Reading mutations in a nanobody against a redoxin domain

The target is a redoxin domain-containing protein from an Eisenbacteria bacterium, and the sequence may cover just one domain of it.

Target sequence: MKRLDGWRAPALLALLAMASIGAGPRAPTITASRWFNSVPLTADKLQGKVRLVEFWAFECINCARTIPAMRALHERFAGPDVVVIGVHTPELKAERDPLKVAEAIKKYEIRYPVAIDNDHSIWRAFDNRYWPALYVVDRHGVVRHVHEGELHQGTPEWDALLDLVDRLRREPA

The binder is a nanobody whose CDR1, CDR2 and CDR3 loops face the target. Both chains are numbered sequentially, without antibody-specific numbering.

Starting nanobody: QVQLVESGGGLVQAEGSLRLSCLVSGDFYNALTLGWYRQAPGKQREFVARINSLGITNYADSVRGRFTISKDNSKKTLYLQMGSLQPEDTAVYYCRLGLLRSYWGQGTQVTVSS

Modelled complex:
């Protein structure tokens, strides 16, 4: 009579890798009545993309000083994996005029998509408090970094931002 | 809702060391800049050190080389390691979340005796 030792195969615990979607606040949907330089960028068009979302206004001096850096981000990264979006939120009454916004976009040679936020709904959804502010949103819609104030090429903050965007675009969708 | 709670203040002799902690609640800990400020009696609040979400640090000239800012994301805690303390470092130390936003702690007293 053969002695049987019960070998129990070790239970393979399949650890489901939960996406780290709680690492920061989730970016709200960007909904605007008017867009420049693109069709409306709906949630399906942004799905799986890294998003660089910058709040600006065309009479804002600190915003004007940031535009060269935003253009450089667009030239460097925009493509299938990364989108740069300007959100024009007026500070002054004159900044509500879409024709004047279009003139400023042309003057500053802004080529990235711009959403018009005349009612401040996008501003409030992001809980934004300042011009300019840049929100770096990962492929899963999580805000990974907020740059408050002017952004300048060649600073340590600029170099770290470039490295961040490169890392985020390489993360799984 | 954001809350910041400082701790680790106290009385220390000159040339001594102290570590301040700031426990941060809220969603923005990982995305915004964290900083330390201080206010001596009768003076304006002044910048001490900051660390952004990418690890970039900046220091006031008066503390550079003596103080080290760091953070522990798993504990949502900001630190200030203070070394070579002098009587002029005596102040209430405040934790801040954001550069342009104003989320402040209640402060912790540091007193450096000669």
């Amino acid at each position: 009579m053969k002695r049987l030792d019960g070998w129990r195969a070790p239970a393979l615990l399949a650890l489901l890798a939960m996406a780290s979607i709680g690492a920061g606040p989730r970016a709200p949907t960007i909904t605007a009545s008017r867009w420049f330089n693109s069709v409306p960028l709906t949630a399906d068009k942004l799905q799986g993309k890294v998003r660089l979302v910058e709040f600006w206004a065309f009479e804002c001096i600190n915003c004007a000083r940031t535009i060269p850096a935003m253009r450089a981000l667009h030239e460097r990264f925009a493509g299938p994996d990364v989108v740069v979006i300007g959100v024009h939120t007026p500070e002054l009454k004159a900044e509500r005029d879409p024709l004047k916004v279009a003139e400023a976009i042309k003057k500053y040679e802004i080529r990235y998509p711009v959403a018009i936020d005349n009612d401040h709904s996008i501003w409030r959804a992001f809980d934004n408090r300042y011009w300019p502010a840049l929100y770096v949103v990962d492929r899963h819609g999580v805000v990974r970094h907020v740059h408050e104030g002017e952004l300048h090429q060649g600073t340590p903050e600029w170099d770290a931002l470039l490295d961040l965007v490169d890392r985020l675009r390489r993360e799984p969708a | 809702q954001v809350q910041l709670v400082e701790s680790g203040g106290g009385l220390v002799q000159a040339e001594g060391s102290l570590r301040l902690s700031c426990l941060v609640s809220g969603d923005f800990y990982n995305a915004l800049t964290l900083g330390w400020y201080r206010q001596a009696p009768g003076k304006q609040r002044e910048f001490v050190a900051r660390i952004n979400s990418l690890g970039i640090t900046n220091y006031a000239d008066s503390v550079r080389g003596r103080f080290t800012i760091s953070k522990d994301n798993s504990k949502k805690t900001l630190y200030l390691q203070m070394g070579s303390l002098q009587p002029e470092d005596t102040a209430v130390y405040y934790c801040r979340l954001g550069l342009l936003r104003s989320y402040w702690g209640q402060g912790t007293q540091v007193t450096v005796s000669s």

The site includes a strand running through target H145, V146 and E148, a helical stretch from P156 to L164, and a loop carrying D127, R129 and Y130. All structures and binding changes here are a computational model's predictions, not observations. Each variant is built from the running best, initially the starting nanobody, and compared with it.

What happens with L32->I in CDR1 and L99->R in CDR3?

Prediction: The calculation disfavors the pair. Binder I32 rests against target V146, as leucine did. R99 keeps its backbone hydrogen bond to target E148 but stops packing there, and binder L100 loses its backbone bonds to target Y130 and E148. New contacts elsewhere apparently fail to compensate.

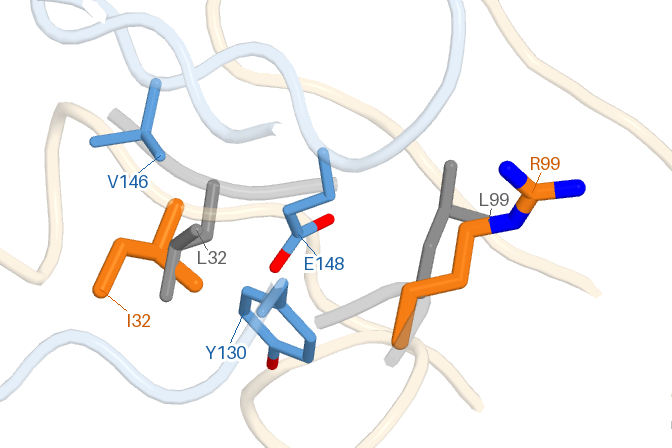
L32->I and L99->R near target Y130, V146 and E148, with old side chains gray, new ones orange and target residues blue. Only one of the repeated predictions is pictured each time, with dashes for its possible hydrogen bonds; a bond that most other predictions lack is treated as absent in the text.

How does L32->I fare with I56->A in CDR2?

Prediction: This variant is strongly disfavored, and the model cannot place it reliably. Binder I56 lay against target P156 and A160, and alanine may be too short to cover that nonpolar patch.

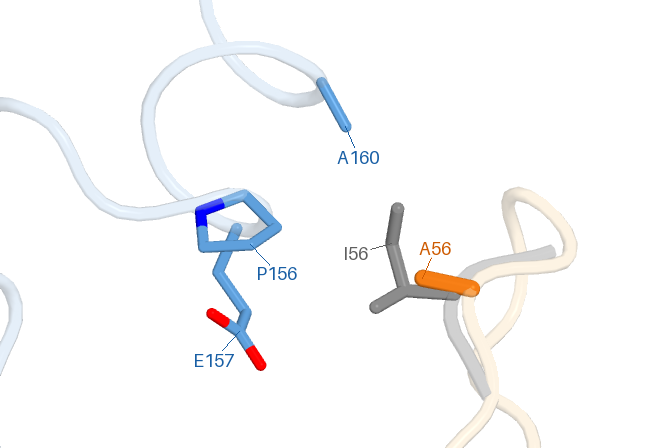
I56->A, overlaid on the earlier pose, near target P156, E157 and A160.

What about L54->Y and I56->A, both in CDR2?

Prediction: The calculation goes heavily against them and finds no dependable pose. Binder L54 nestled among target H145, A160 and L164. Tyrosine may crowd that spot while alanine underfills the neighboring one.

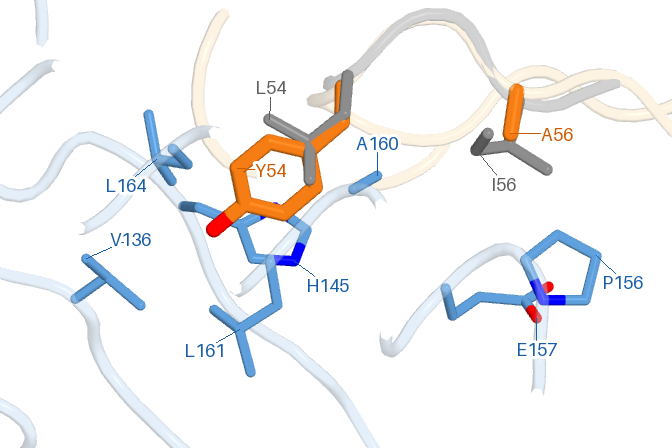
L54->Y and I56->A, overlaid on the earlier pose, near target H145, P156, A160 and L164.

Suppose L32->I is joined by S53->G in CDR2?

Prediction: The result is strongly disfavored. The nanobody adopts a different pose, in which neither position holds a lasting contact. Binder L32 had touched target V146, and S53 had hydrogen-bonded to target H145. Glycine lacks serine's hydroxyl and may also loosen the loop.

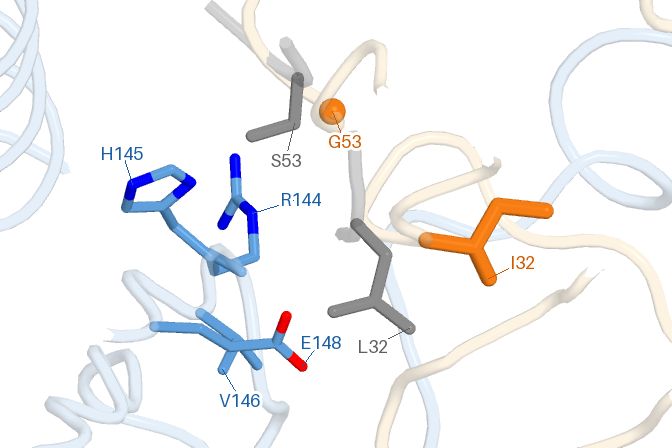
L32->I and S53->G with target R144, H145, V146 and E148.

What follows from N58->Y in CDR2 and R101->S in CDR3?

Prediction: The calculation is essentially indifferent, so the running best stays. Binder N58 only grazed target E157, whereas the longer tyrosine hydrogen-bonds to it. S101 gives up arginine's bonds to target D127, Y135 and E148, but bonds to R129 and lies against R129 and Y130. Binder L100 also loses its backbone bond to target Y130. Gains and losses may cancel.

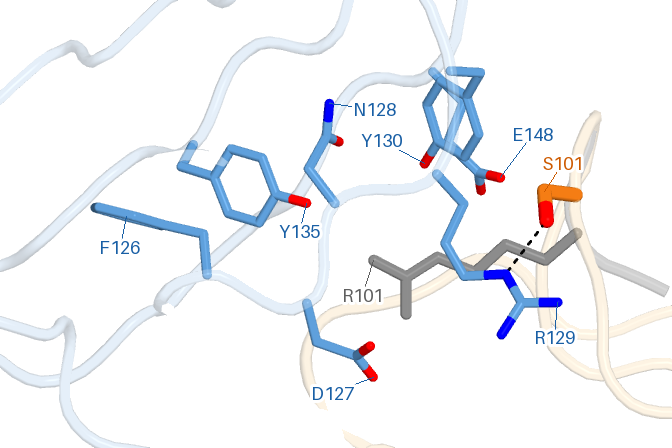
R101->S near target D127, R129, Y130, Y135 and E148.

How does the design respond to L54->Y with L99->F?

Prediction: It is heavily disfavored, with no trustworthy pose. Rigid rings replace the leucines that met the target helix and target E148. Either might fit poorly, though L54->Y has now accompanied a large loss with different partners.

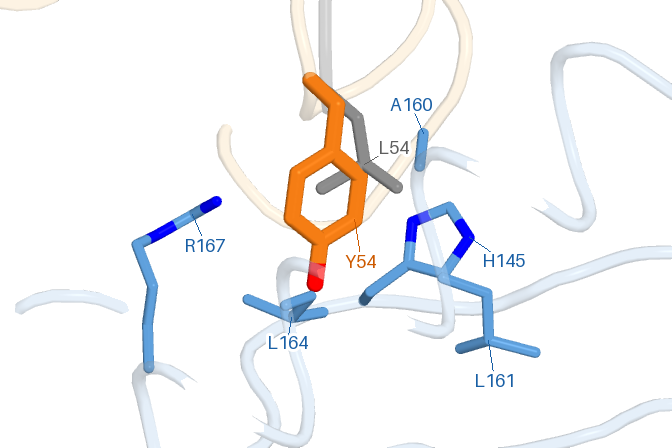
L54->Y, overlaid on the earlier pose, near target H145, A160, L161 and L164.

What if S53->G comes with G98->Y in CDR3?

Prediction: The calculation strongly disfavors this combination and leaves its placement uncertain. Besides removing the hydroxyl that bonded to target H145, it puts a large ring where binder G98 just brushed target E148, possibly with little room to spare.

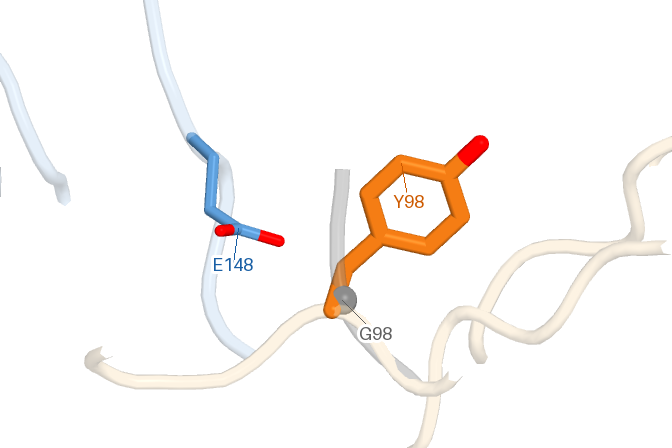
G98->Y, overlaid on the earlier pose, near target E148.

What is the effect of T33->E in CDR1 with L99->R?

Prediction: The variant is disfavored. Binder position 33 has no persistent target contact before or after. R99 retains both the packing and the backbone bond at target E148, without forming the salt bridge their opposite charges might suggest. CDR1 even gains packing, so the contacts do not explain the decline.

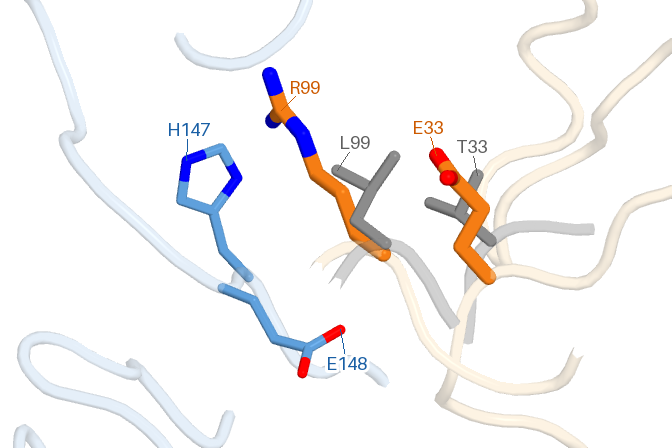
L99->R and T33->E with target H147 and E148.

How do G98->D and L100->V in CDR3 turn out?

Prediction: They are disfavored by a wide margin, and no convincing pose emerges. Aspartate would bring negative charge near the acidic target E148. Valine shortens the binder leucine that lay against target Y130 and E148. Either could be responsible.

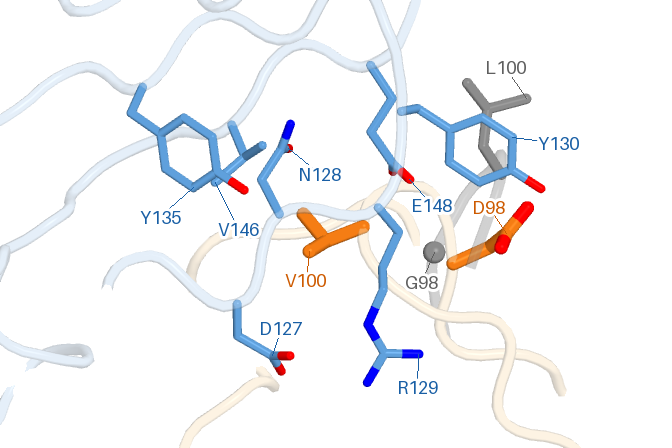
L100->V and G98->D, overlaid on the earlier pose, near target Y130, V146 and E148.

And L54->Y together with G98->R?

Prediction: The calculation strongly disfavors them, again without settling on a pose. Arginine could in principle complement target E148, yet aromatic, acidic and basic replacements of binder G98 have all accompanied large losses. Space or backbone shape may matter more than charge, although tyrosine against the target helix could account for this result too.

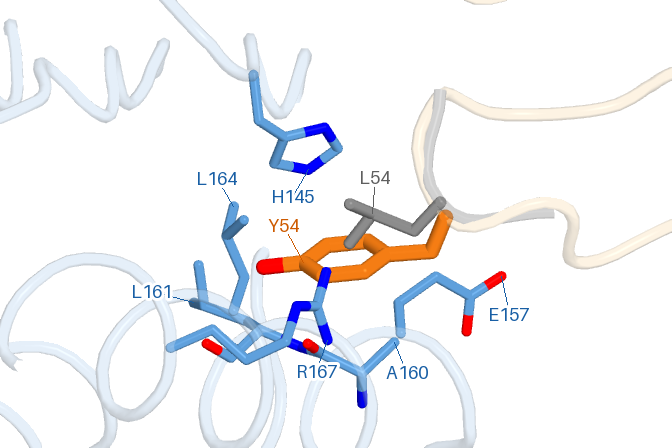
L54->Y, overlaid on the earlier pose, near target H145, A160, L161 and L164.

What comes of A31->S in CDR1 and Y103->W in CDR3?

Prediction: These mutations are disfavored. Binder S31 preserves alanine's packing on target V143 and H145 and its backbone-to-backbone bond with V146. W103 loses tyrosine's faint contact with target D127 and R129. Partly burying serine's hydroxyl might carry a cost, but the contacts offer little explanation.

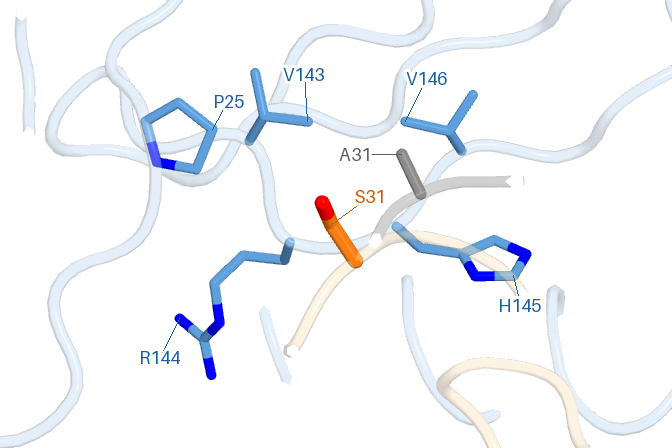
A31->S near target V143, R144, H145 and V146.

What does L32->I do alongside I56->S?

Prediction: The pair is sharply disfavored and has no reliable pose. Serine is small and polar, probably a poor match for target P156 and A160. Since L32->I kept its contact with target V146 when paired with L99->R, suspicion falls more on shrinking binder position 56.

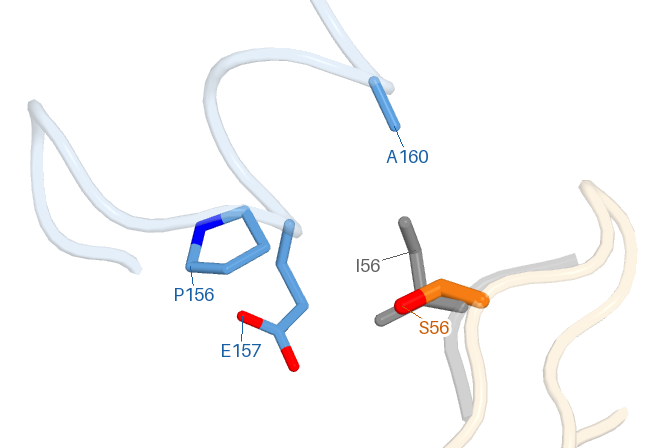
I56->S, overlaid on the earlier pose, near target P156, E157 and A160.

Where do L100->F and Y103->H in CDR3 lead?

Prediction: The calculation favors this variant, which becomes the running best with both mutations. Binder F100 loses leucine's backbone bonds to target Y130 and E148, but still packs against both and extends to G149. H103 only skims target R129. Elsewhere, binder R101 gains a salt bridge to target E148, and F28 adds packing on target Y135 and V143. The broad F100 ring plausibly covers its site better, though neither mutation is tested alone.

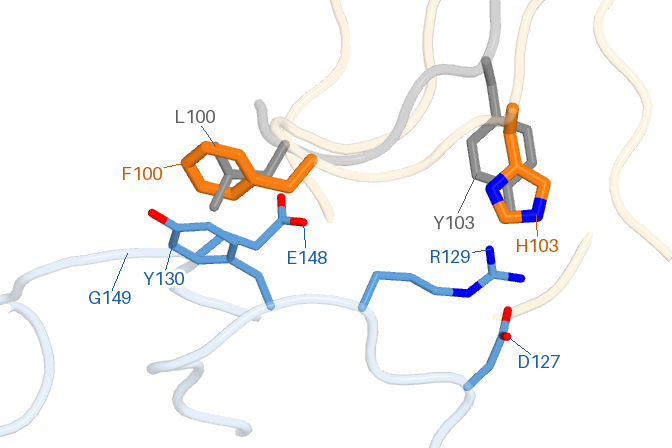
L100->F and Y103->H near target D127, R129, Y130, E148 and G149.

On that background, what about F28->W and L32->F in CDR1?

Prediction: The pair is favored, and both carry forward into the new running best. Binder F28 had packed against target P25, Y135 and V143, but W28 merely brushes P25. F32 keeps leucine's contact with target V146 and drops one with E148. Binder I56 gains packing on target A160, while R101 loses its bond to target Y135 and its salt bridge to E148. A ring may suit the nonpolar V146, but these contacts do not readily explain the gain.

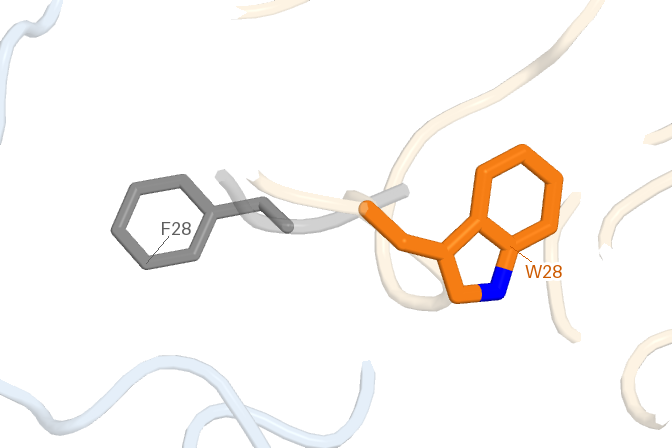
F28->W, with the old binder overlaid on the new pose and no target residue near enough to draw.

What happens with L99->T and the reversal H103->Y?

Prediction: The calculation disfavors the change. Binder T99 keeps leucine's contacts with target E148 and adds a hydrogen bond to it. Y103 bonds to target D127, where histidine had only skimmed R129, and binder W28 gains packing on target Y135. The contacts leave the loss unexplained, though new polar bonds may not repay the cost of shedding water.

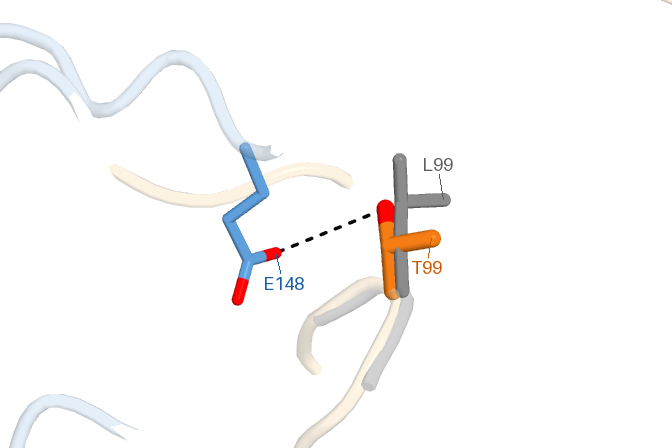
L99->T beside target E148.

How does I56->L fare with L99->F?

Prediction: This variant is disfavored. Binder L56 still meets target P156 and E157 but misses A160. F99 keeps the backbone bond to target E148 but loses the packing, while binder W28 picks up target Y135. Both replacements are hydrophobic, so shape probably matters as well as greasiness.

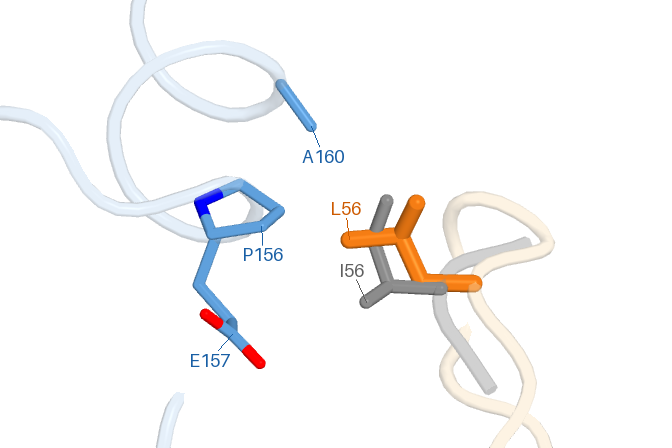
I56->L near target P156, E157 and A160.

The overall best carries F28->W, L32->F, L100->F and Y103->H. The calculation strongly favors it over the start and models its interface with confidence.

Final nanobody: QVQLVESGGGLVQAEGSLRLSCLVSGDWYNAFTLGWYRQAPGKQREFVARINSLGITNYADSVRGRFTISKDNSKKTLYLQMGSLQPEDTAVYYCRLGLFRSHWGQGTQVTVSS

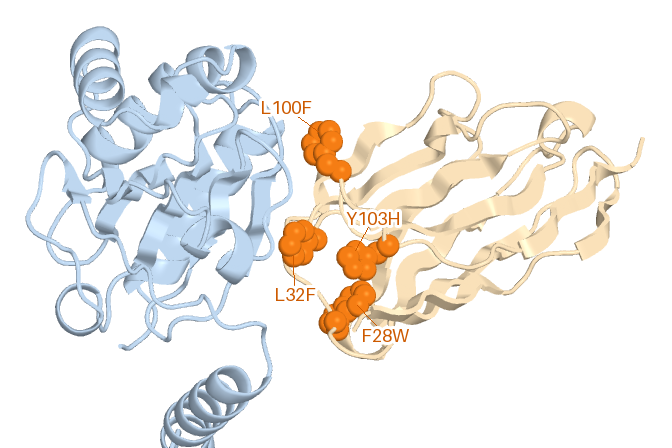
The whole final complex, with the target pale blue, the binder pale orange and side chains that differ from the start as orange spheres.

What does this target want? Along its strand, the predictions favor a small binder A31 against target V143 to H145, backbone-bonded to V146, with F32 also resting on V146. Toward the helix, they favor binder S53 bonding to target H145, and aliphatic L54 and I56 covering target P156, A160 and L164.

In CDR3, they favor binder G98, L99 against target E148, and an aromatic F100 across target Y130 and E148. Binder R101 forms a salt bridge with target D127 despite lying near the positive R129, though a variant with serine there holds level. Binder W28 and H103 belong to favored pairs but scarcely touch the target.

The predictions argue against glycine at binder position 53, tyrosine at 54, small residues at 56, and replacing G98 or L99. Because mutations always come in pairs, each of these preferences remains an inference.